A two-helix minibinder against a RidA family protein

The surface that the binder covered on its target, a RidA family protein, ran from an exposed loop across neighbouring helices, mixing hydrophobic side chains with histidines and glutamates.

The target sequence was: MAKQIIKTEQAPKAIGPYSQAVKVDNLLFISGQIPVHPTTNSIPITIEEQTHQVMINIEAILLEAQLNWDNVIKSTIYLTDMNDFTKVNDIYASYFSSFYPARECVQVVALPKNVSVEISVIASEEK

The starting binder, 65 residues long, was: SKEELIEKIEETIEQIVNGIFIIEMLIKRQKRFGPSENMTKIIEELVEEVKERIKKLEELLKEMA

Folding the sequences together gives this model.
Amino acid sequence: MAKQIIKTEQAPKAIGPYSQAVKVDNLLFISGQIPVHPTTNSIPITIEEQTHQVMINIEAILLEAQLNWDNVIKSTIYLTDMNDFTKVNDIYASYFSSFYPARECVQVVALPKNVSVEISVIASEEK
Amino acid sequence: SKEELIEKIEETIEQIVNGIFIIEMLIKRQKRFGPSENMTKIIEELVEEVKERIKKLEELLKEMA
């Protein structure tokens, strides 16, 4: 089974030793997304806007792979402050319609570019 | 200082652009999935936030004069 690199200009470019996403067989592994604007590289200040930006970036990658949120089977949410959980969770939930994937949420000491939230997902062509 | 003022102006412009971008993306989602009262309220709150950022920008530009 050959690996397929998935990339789109509608999400932040990969500027290090990683791909935006890698597809193998029927599984898509999306690199953890941080709340960076895809062309200006700016980061919104509020946790609400940061969470929306992360979800928008993930959605762009899903759409490039011809998938959507119903294909997501696992989400990992990284926060720098667990007090943000309720706000992040409410926004996160608003992007799903039929069911929610398996999930974990953890607090870490720091995230790249000093952001407040990062989300990684695994998706499957089989719902 | 003038340098600090310019930095504040640049940051404010960035946050206006970020807010508008998210509003645009949420509107595109509403077109794709249909409007909802909850999402419309979120968009309206973001619009009000952007308006406040524009007022801040106007104030900073007056300080440049």

All structures and outcomes here came from computation, and no affinity was measured. Each step mutated the working design, meaning the best binder up to that point, and its mutations were carried forward only if predicted binding improved.

1. Glu49Met changed a residue on the binder's second helix that had no steady contact with the target. The short version: likely better binding, so this became the working design. The methionine packed against the target's own Glu49, which binder Leu46 stopped leaning on. Removing a negative charge beside a target carboxylate probably helped, as may the new packing.

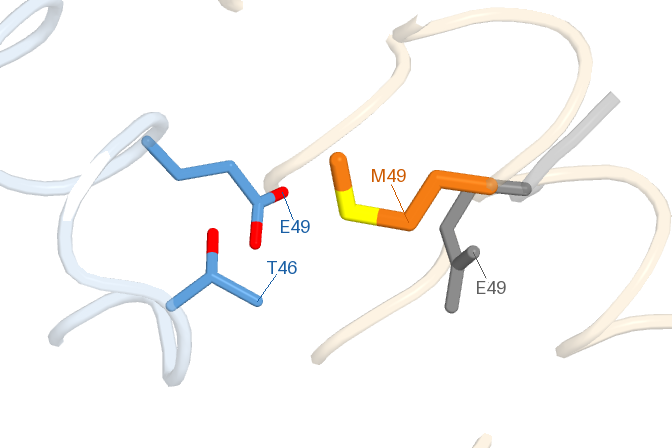
Glu49Met beside target Thr46 and Glu49, with the old side chain in gray, the new one in orange and target residues in blue. Throughout, dashed lines are the polar contacts of just the one model drawn; a bond that most other predictions lack is treated as absent in the text.

2. Arg29Met, on the first helix, replaced an arginine that lay against target Glu59 and Tyr95 and formed a salt bridge with the glutamate. With it installed, the design was predicted to be an inferior binder. Methionine kept only the Tyr95 contact, and binder Leu26 came away from target His52. The lost charge pairing was the likely cost.

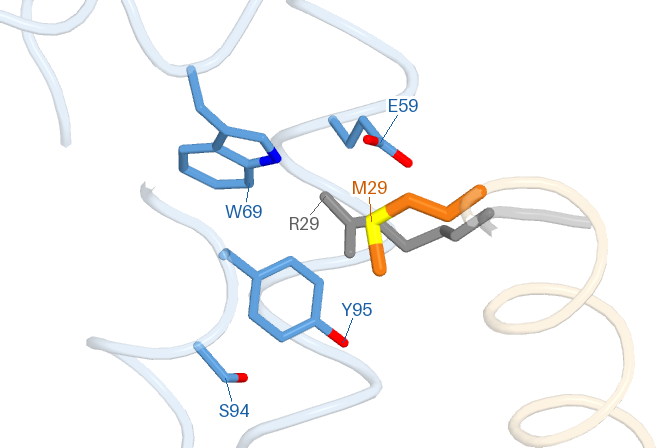
Arg29Met with target Glu59, Trp69, Ser94 and Tyr95.

3. Glu14Lys, Gln15Phe, Ile22Lys and Arg29Tyr came together. On the target, the original residues had respectively touched Ser42, hydrogen-bonded to the loop backbone, packed against Glu49, His52 and Ile56, and paired with Glu59. The bottom line: far poorer predicted binding. The variant could not be placed reliably, and no single mutation could be blamed.

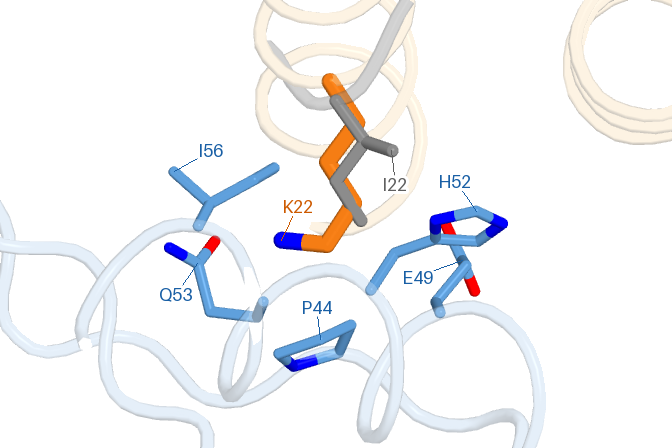
Ile22Lys, overlaid on the earlier pose, among target Glu49, His52 and Ile56.

4. Gln15Asp shortened a side chain that hydrogen-bonded to the backbone of target Ile43 and Ile45 and rested against Pro44 and Ile45. Here the mutation kept predicted binding about steady, and Gln15 stayed. Aspartate retained only the Ile45 packing, but binder Glu14 gained a hydrogen bond to target Ser42 and binder Ile22 reached target Pro44, which may have compensated.

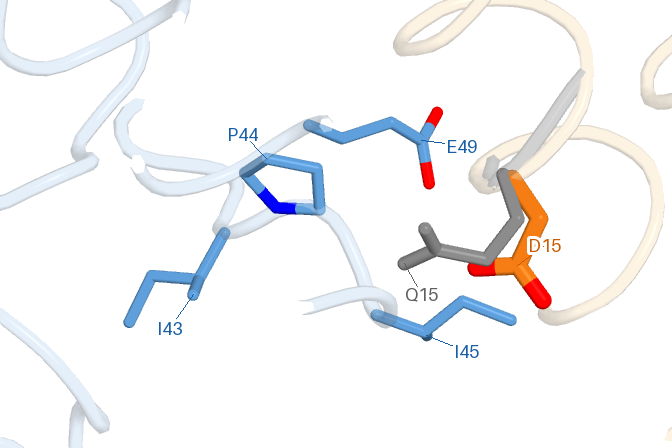
Gln15Asp beside target Ile43, Pro44 and Ile45.

5. Ile22Arg put a long, charged residue where isoleucine had nestled against target Glu49, His52 and Ile56. Of the two, the working design and the variant, the better predicted binder was the working design, by far. No dependable binding pose emerged. The site probably needed a compact hydrophobic group and could neither fit nor solvate an arginine.

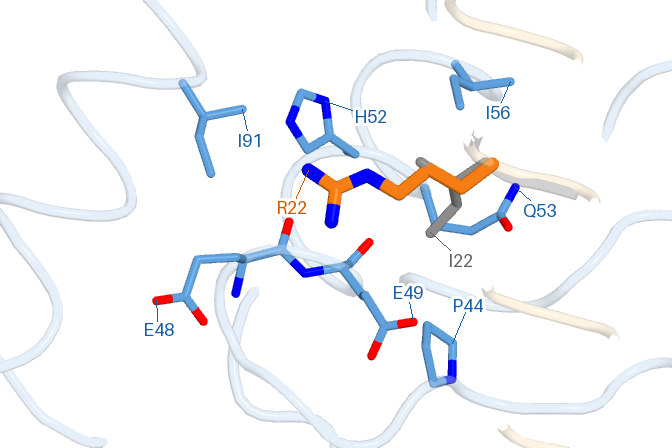
Ile22Arg, overlaid on the earlier pose, among target Glu49, His52, Gln53 and Ile56.

6. Glu14Asp trimmed a carbon from the binder residue resting on target Ser42. The computed outcome was no real change in binding, and the mutation was not kept. Aspartate only grazed the serine, suggesting that close packing there mattered little while the side chain remained acidic.

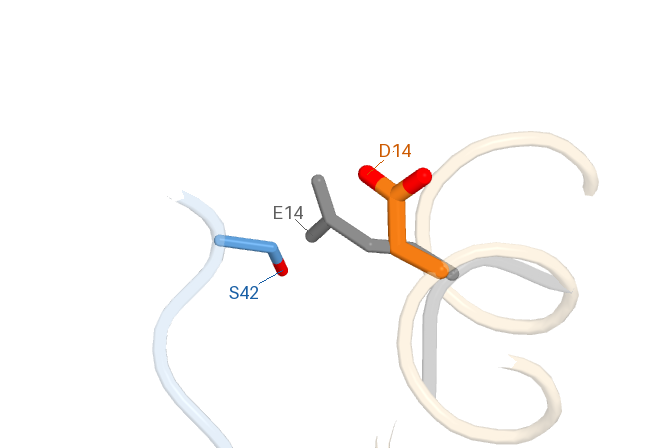
Glu14Asp next to target Ser42.

7. Phe21Thr, Ile22Phe, Arg32Met and Leu46His spanned both helices. Binder Phe21 had covered target His37, Pro38 and Gln53, and binder Ile22 had sat against target Glu49, His52 and Ile56; the other two made only glancing contacts. In short: likely much worse binding. The binder shifted, with its Thr21 meeting target His37 and Thr40, its Phe22 meeting target His52 and Gln53, and its Gln15 losing the hydrogen bonds to the loop. Extra bulk at position 22 may have displaced the helix, though that mutation was not tested alone.

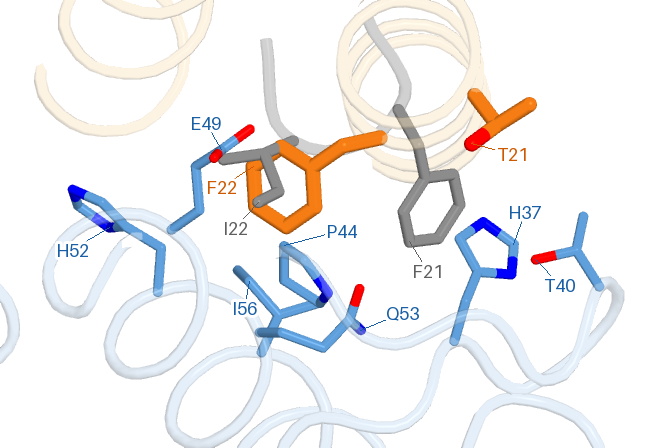
Ile22Phe and Phe21Thr with target His37, Thr40, His52 and Gln53.

8. Phe21Asn, Met25Tyr, Asn38Lys and Met64Leu followed. In the binder, Phe21 had covered target His37, Pro38 and Gln53, Met25 had touched target Ile56, Asn38 had brushed target Ser94, and Met64 had no steady partner. With these installed, the variant was predicted to be a superior binder, and all four entered the working design. Tyr25 kept the Ile56 contact and hydrogen-bonded to target Glu59, while binder Arg29 gained a hydrogen bond to the backbone of target Tyr95. Asn21 touched only His37, and Lys38 and Leu64 made little or no contact. Tyrosine, offering both a ring and a hydroxyl, was a plausible contributor, but the credit belonged to the set.

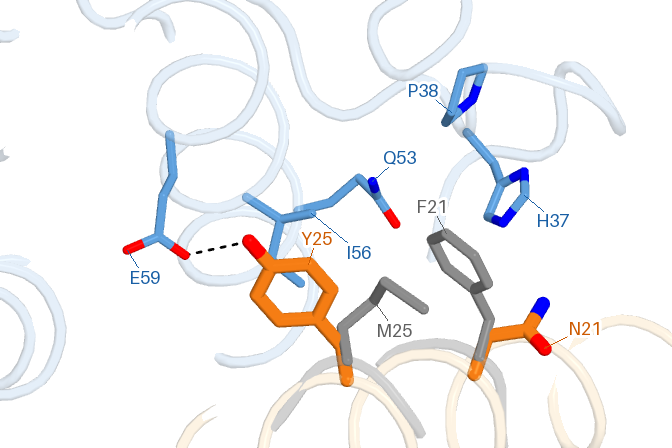
Phe21Asn and Met25Tyr with target His37, Pro38, Ile56 and Glu59.

9. Glu14His, Ile22Arg, Arg29Phe and Arg53His replaced, in order, a hydrogen-bond partner of target Ser42, a residue packed against target Glu49 and His52, and the arginines paired with target Glu59 and Glu49. The bottom line: much poorer expected binding. No trustworthy pose was found. Ile22Arg had been damaging alone and might have sufficed, with the loss of both arginines probably adding to the harm.

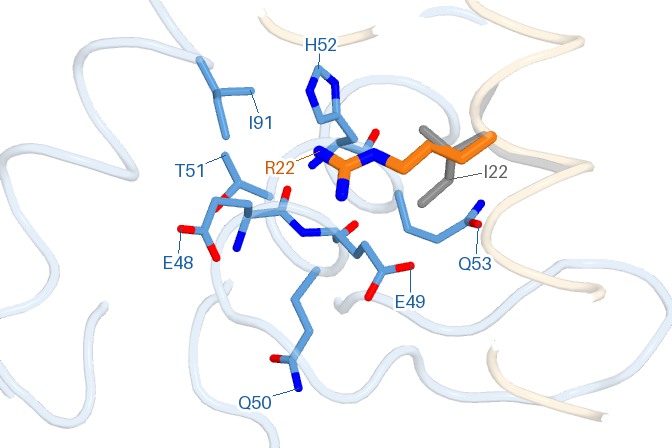
Ile22Arg, superimposed on the earlier pose, near target Glu49, His52 and Gln53.

10. Asn18Gly, Leu26Tyr, Arg29Ala and Arg53Met again altered both salt-bridging arginines, along with an asparagine that engaged target Ser42 and Pro44 and a leucine that lay on target His52. Here the mutations sharply lowered predicted binding. The binder's position was too uncertain for contacts to be read. Lost charge pairing was a likely factor, and glycine may also have loosened the helix.

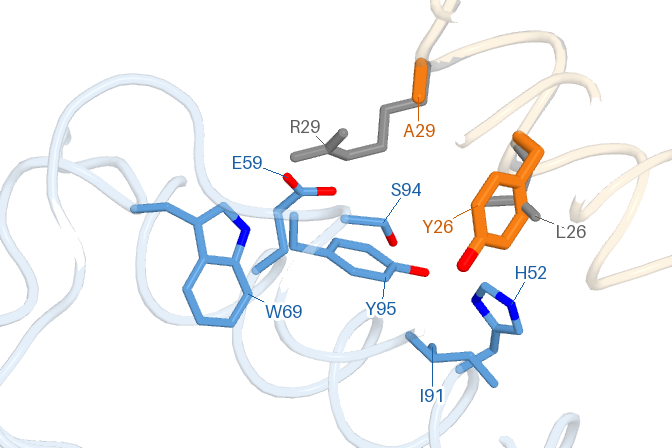
Arg29Ala and Leu26Tyr, overlaid on the earlier pose, with target His52, Glu59 and Tyr95.

11. Arg53Leu changed only the arginine that formed a salt bridge with target Glu49. Between the working design and this variant, the prediction strongly favored the working design. Leucine made no lasting contact, and although binder Met49 settled against that glutamate, nonpolar packing apparently could not replace a positive partner.

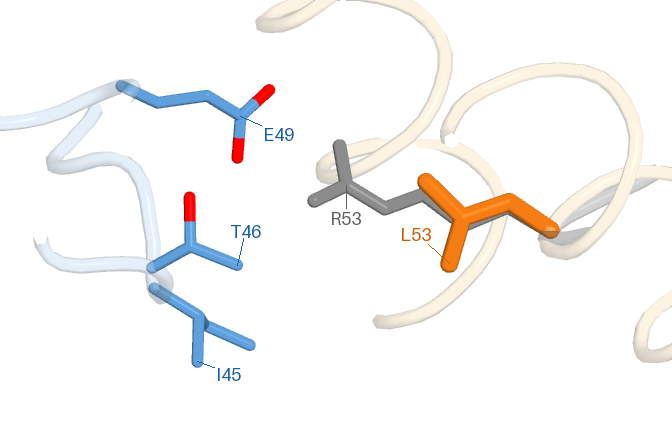
Arg53Leu with target Ile45, Thr46 and Glu49.

12. Ile54Val removed a carbon from a second-helix residue with no steady target contact. The modelled outcome was essentially unchanged binding, so Ile54 remained. Valine also stayed clear of the target, and such a conservative change presumably left the interface undisturbed.

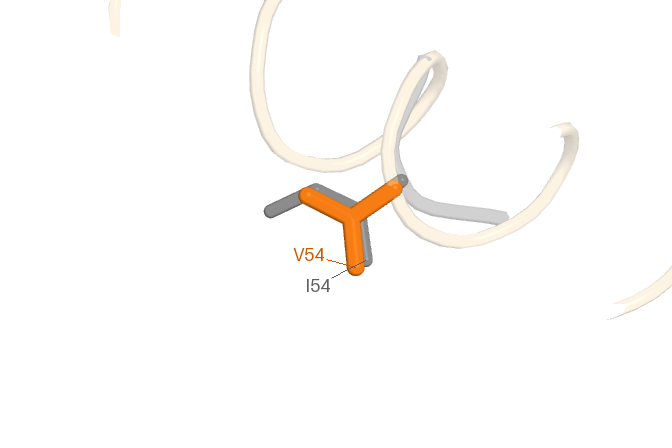
Ile54Val, with no target residue near enough to draw.

13. Tyr25Met, Leu26Met, Phe33Trp and Arg53Met were combined. On the target, the tyrosine had engaged Ile56 and Glu59, the leucine had touched His52, the phenylalanine had skimmed Glu59, and the arginine had paired with Glu49. The short version: likely far worse binding. The binder moved, bringing its Trp33 against target Gln10 and Leu63 and its Met26 onto target Ile56, while hydrogen bonds to target Ser42 and Ile43 disappeared. Met53 hardly reached the glutamate; given step 11, that missing salt bridge could have explained much of the loss.

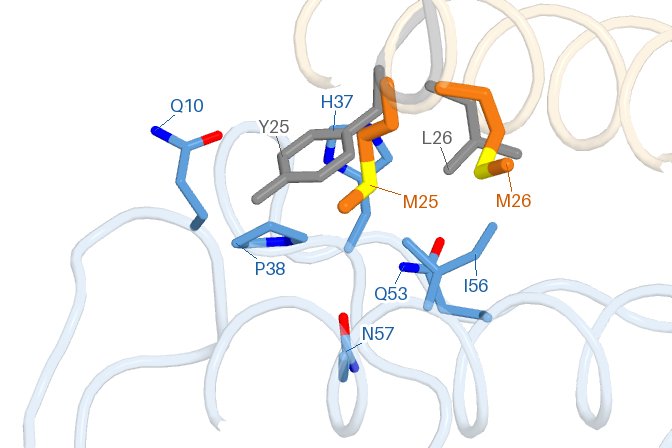
Tyr25Met and Leu26Met, with the old binder laid onto the new pose, near target His37, Pro38 and Ile56.

14. Arg29Val, Lys38Arg, Ile42Pro and Leu46Phe replaced the arginine holding target Glu59 and Tyr95, plus second-helix residues that lightly touched the target around Glu49, His52 and Ser94. With these installed, the design was expected to be a greatly inferior binder. Arg38 packed against target Ser94 and Phe46 against target Glu48, Glu49 and His52, but Val29 and Pro42 held nothing steadily. The lost salt bridge, a proline within a helix and the bulkier residue 46 were all plausible causes.

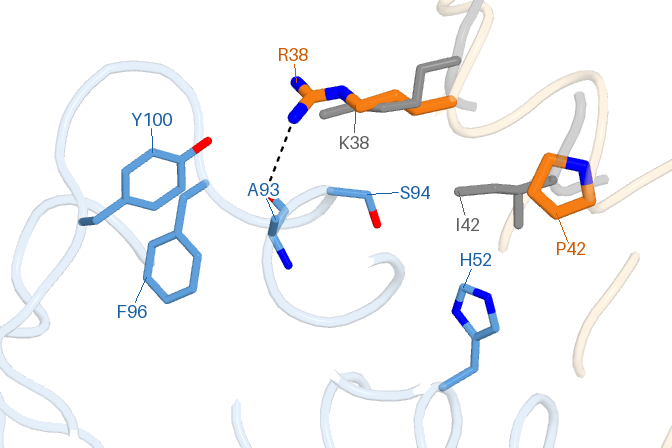
Lys38Arg and Ile42Pro with target His52, Ala93 and Ser94.

15. Gly19Lys, Tyr25Leu, Leu26Glu and Ile42Val came next. On the target, the glycine had made a backbone hydrogen bond with Glu49, the tyrosine had engaged Ile56 and Glu59, the leucine had rested on His52, and the isoleucine had grazed His52 and Ser94. The bottom line: far poorer computed binding. The variant found no convincing placement. Crowding at position 19 or a charge at position 26 might have contributed, but the effects could not be separated.

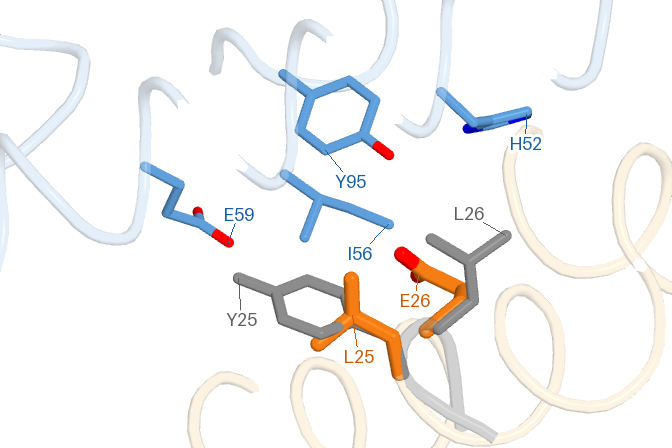
Tyr25Leu and Leu26Glu, overlaid on the earlier pose, with target His52, Ile56 and Glu59.

16. Leu46Tyr enlarged a binder residue that only brushed target Glu49 and His52. Here the mutation greatly lowered predicted binding. Tyrosine packed against both and hydrogen-bonded to the backbone of target Glu48 and Glu49, while binder Gly19 lost its hydrogen bond and binder Met49 moved from target Glu48 to Glu49. The contacts did not readily explain so large a drop; perhaps the ring strained the fit.

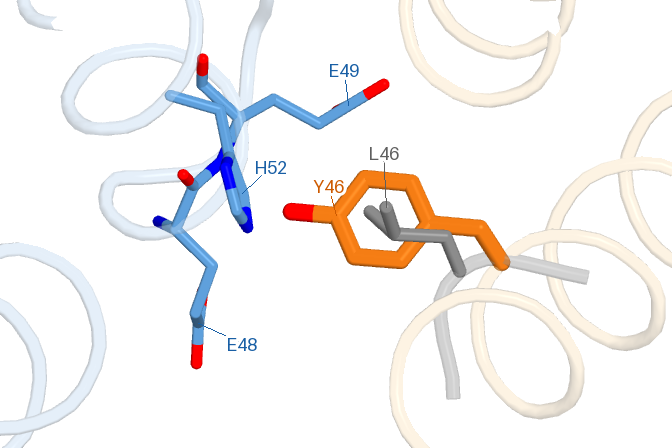
Leu46Tyr with target Glu48, Glu49 and His52.

17. Glu14Met replaced a glutamate that by now both touched and hydrogen-bonded to target Ser42. Of the working design and the variant, the better predicted binder was the working design. Methionine scarcely reached the serine. Since aspartate had been tolerated earlier, this position seemed to prefer a polar, perhaps specifically acidic, group.

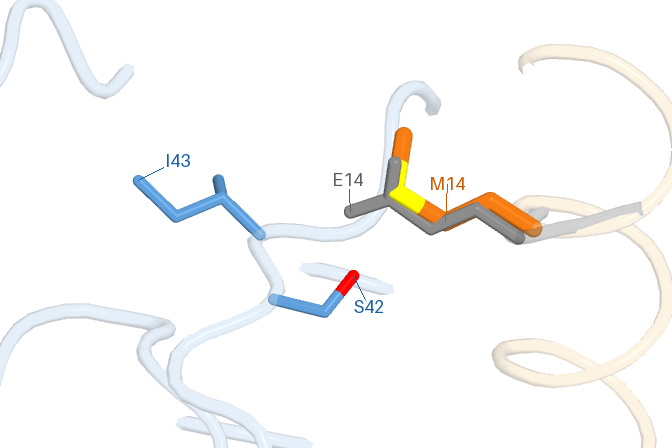
Glu14Met beside target Ser42 and Ile43.

18. Ile42His changed a second-helix residue in marginal contact with target His52 and Ser94. The predicted outcome was a gain in binding, and the mutation joined the working design. Histidine packed against target His52, Asp90 and Ile91, while binder Met39, Leu46 and Met49 settled onto target Tyr95, His52 and Glu49, respectively. A flat, polar ring probably suited this partly polar patch and helped seat the second helix.

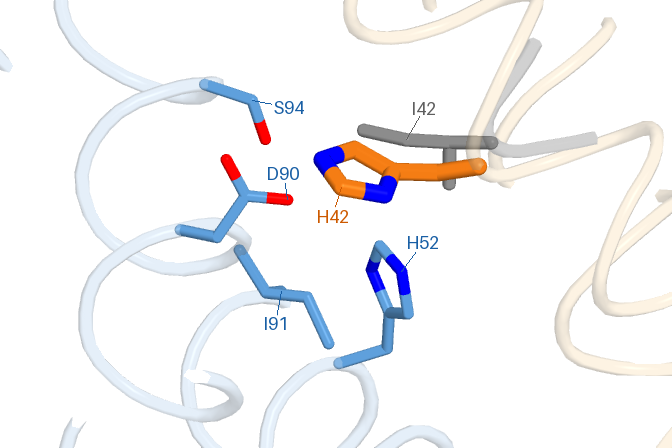
Ile42His among target His52, Asp90, Ile91 and Ser94.

The best design overall carried Phe21Asn, Met25Tyr, Asn38Lys, Ile42His, Glu49Met and Met64Leu. It was predicted to bind far better than the start, with a confidently modelled interface.

Its sequence was: SKEELIEKIEETIEQIVNGINIIEYLIKRQKRFGPSEKMTKHIEELVEMVKERIKKLEELLKELA

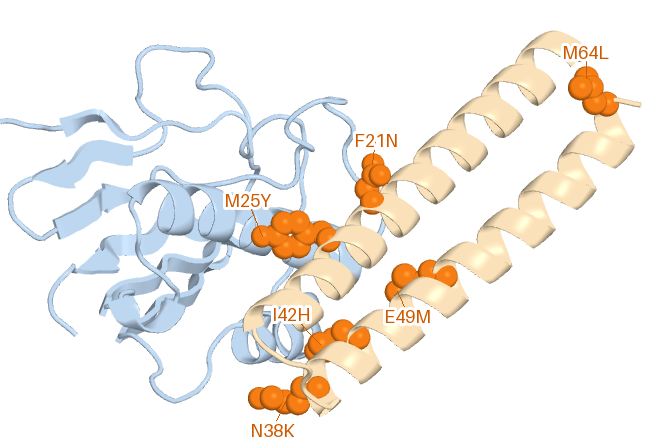
The final complex, with the target in pale blue, the binder in pale orange and side chains that differ from the start as orange spheres.

So what did this target want? The predictions favored a compact hydrophobic residue at binder position 22, against target His52 and Ile56, together with arginines at binder positions 53 and 29 to pair with target Glu49 and Glu59. Along the target loop they favored an acidic residue at binder position 14. Binder Gln15 and Asn18 added hydrogen bonds there, although aspartate could stand in at 15 and position 18 was never changed alone.

On the binder's second helix, the predictions preferred histidine at 42 and methionine over glutamate at 49. On the first, Tyr25 linked target Ile56 and Glu59, though its support came only from combined mutations. The changes to avoid, on these predictions, were a long, charged side chain at 22, a nonpolar replacement for Glu14 or either salt-bridging arginine, and tyrosine at 46, however attractive its added contacts looked.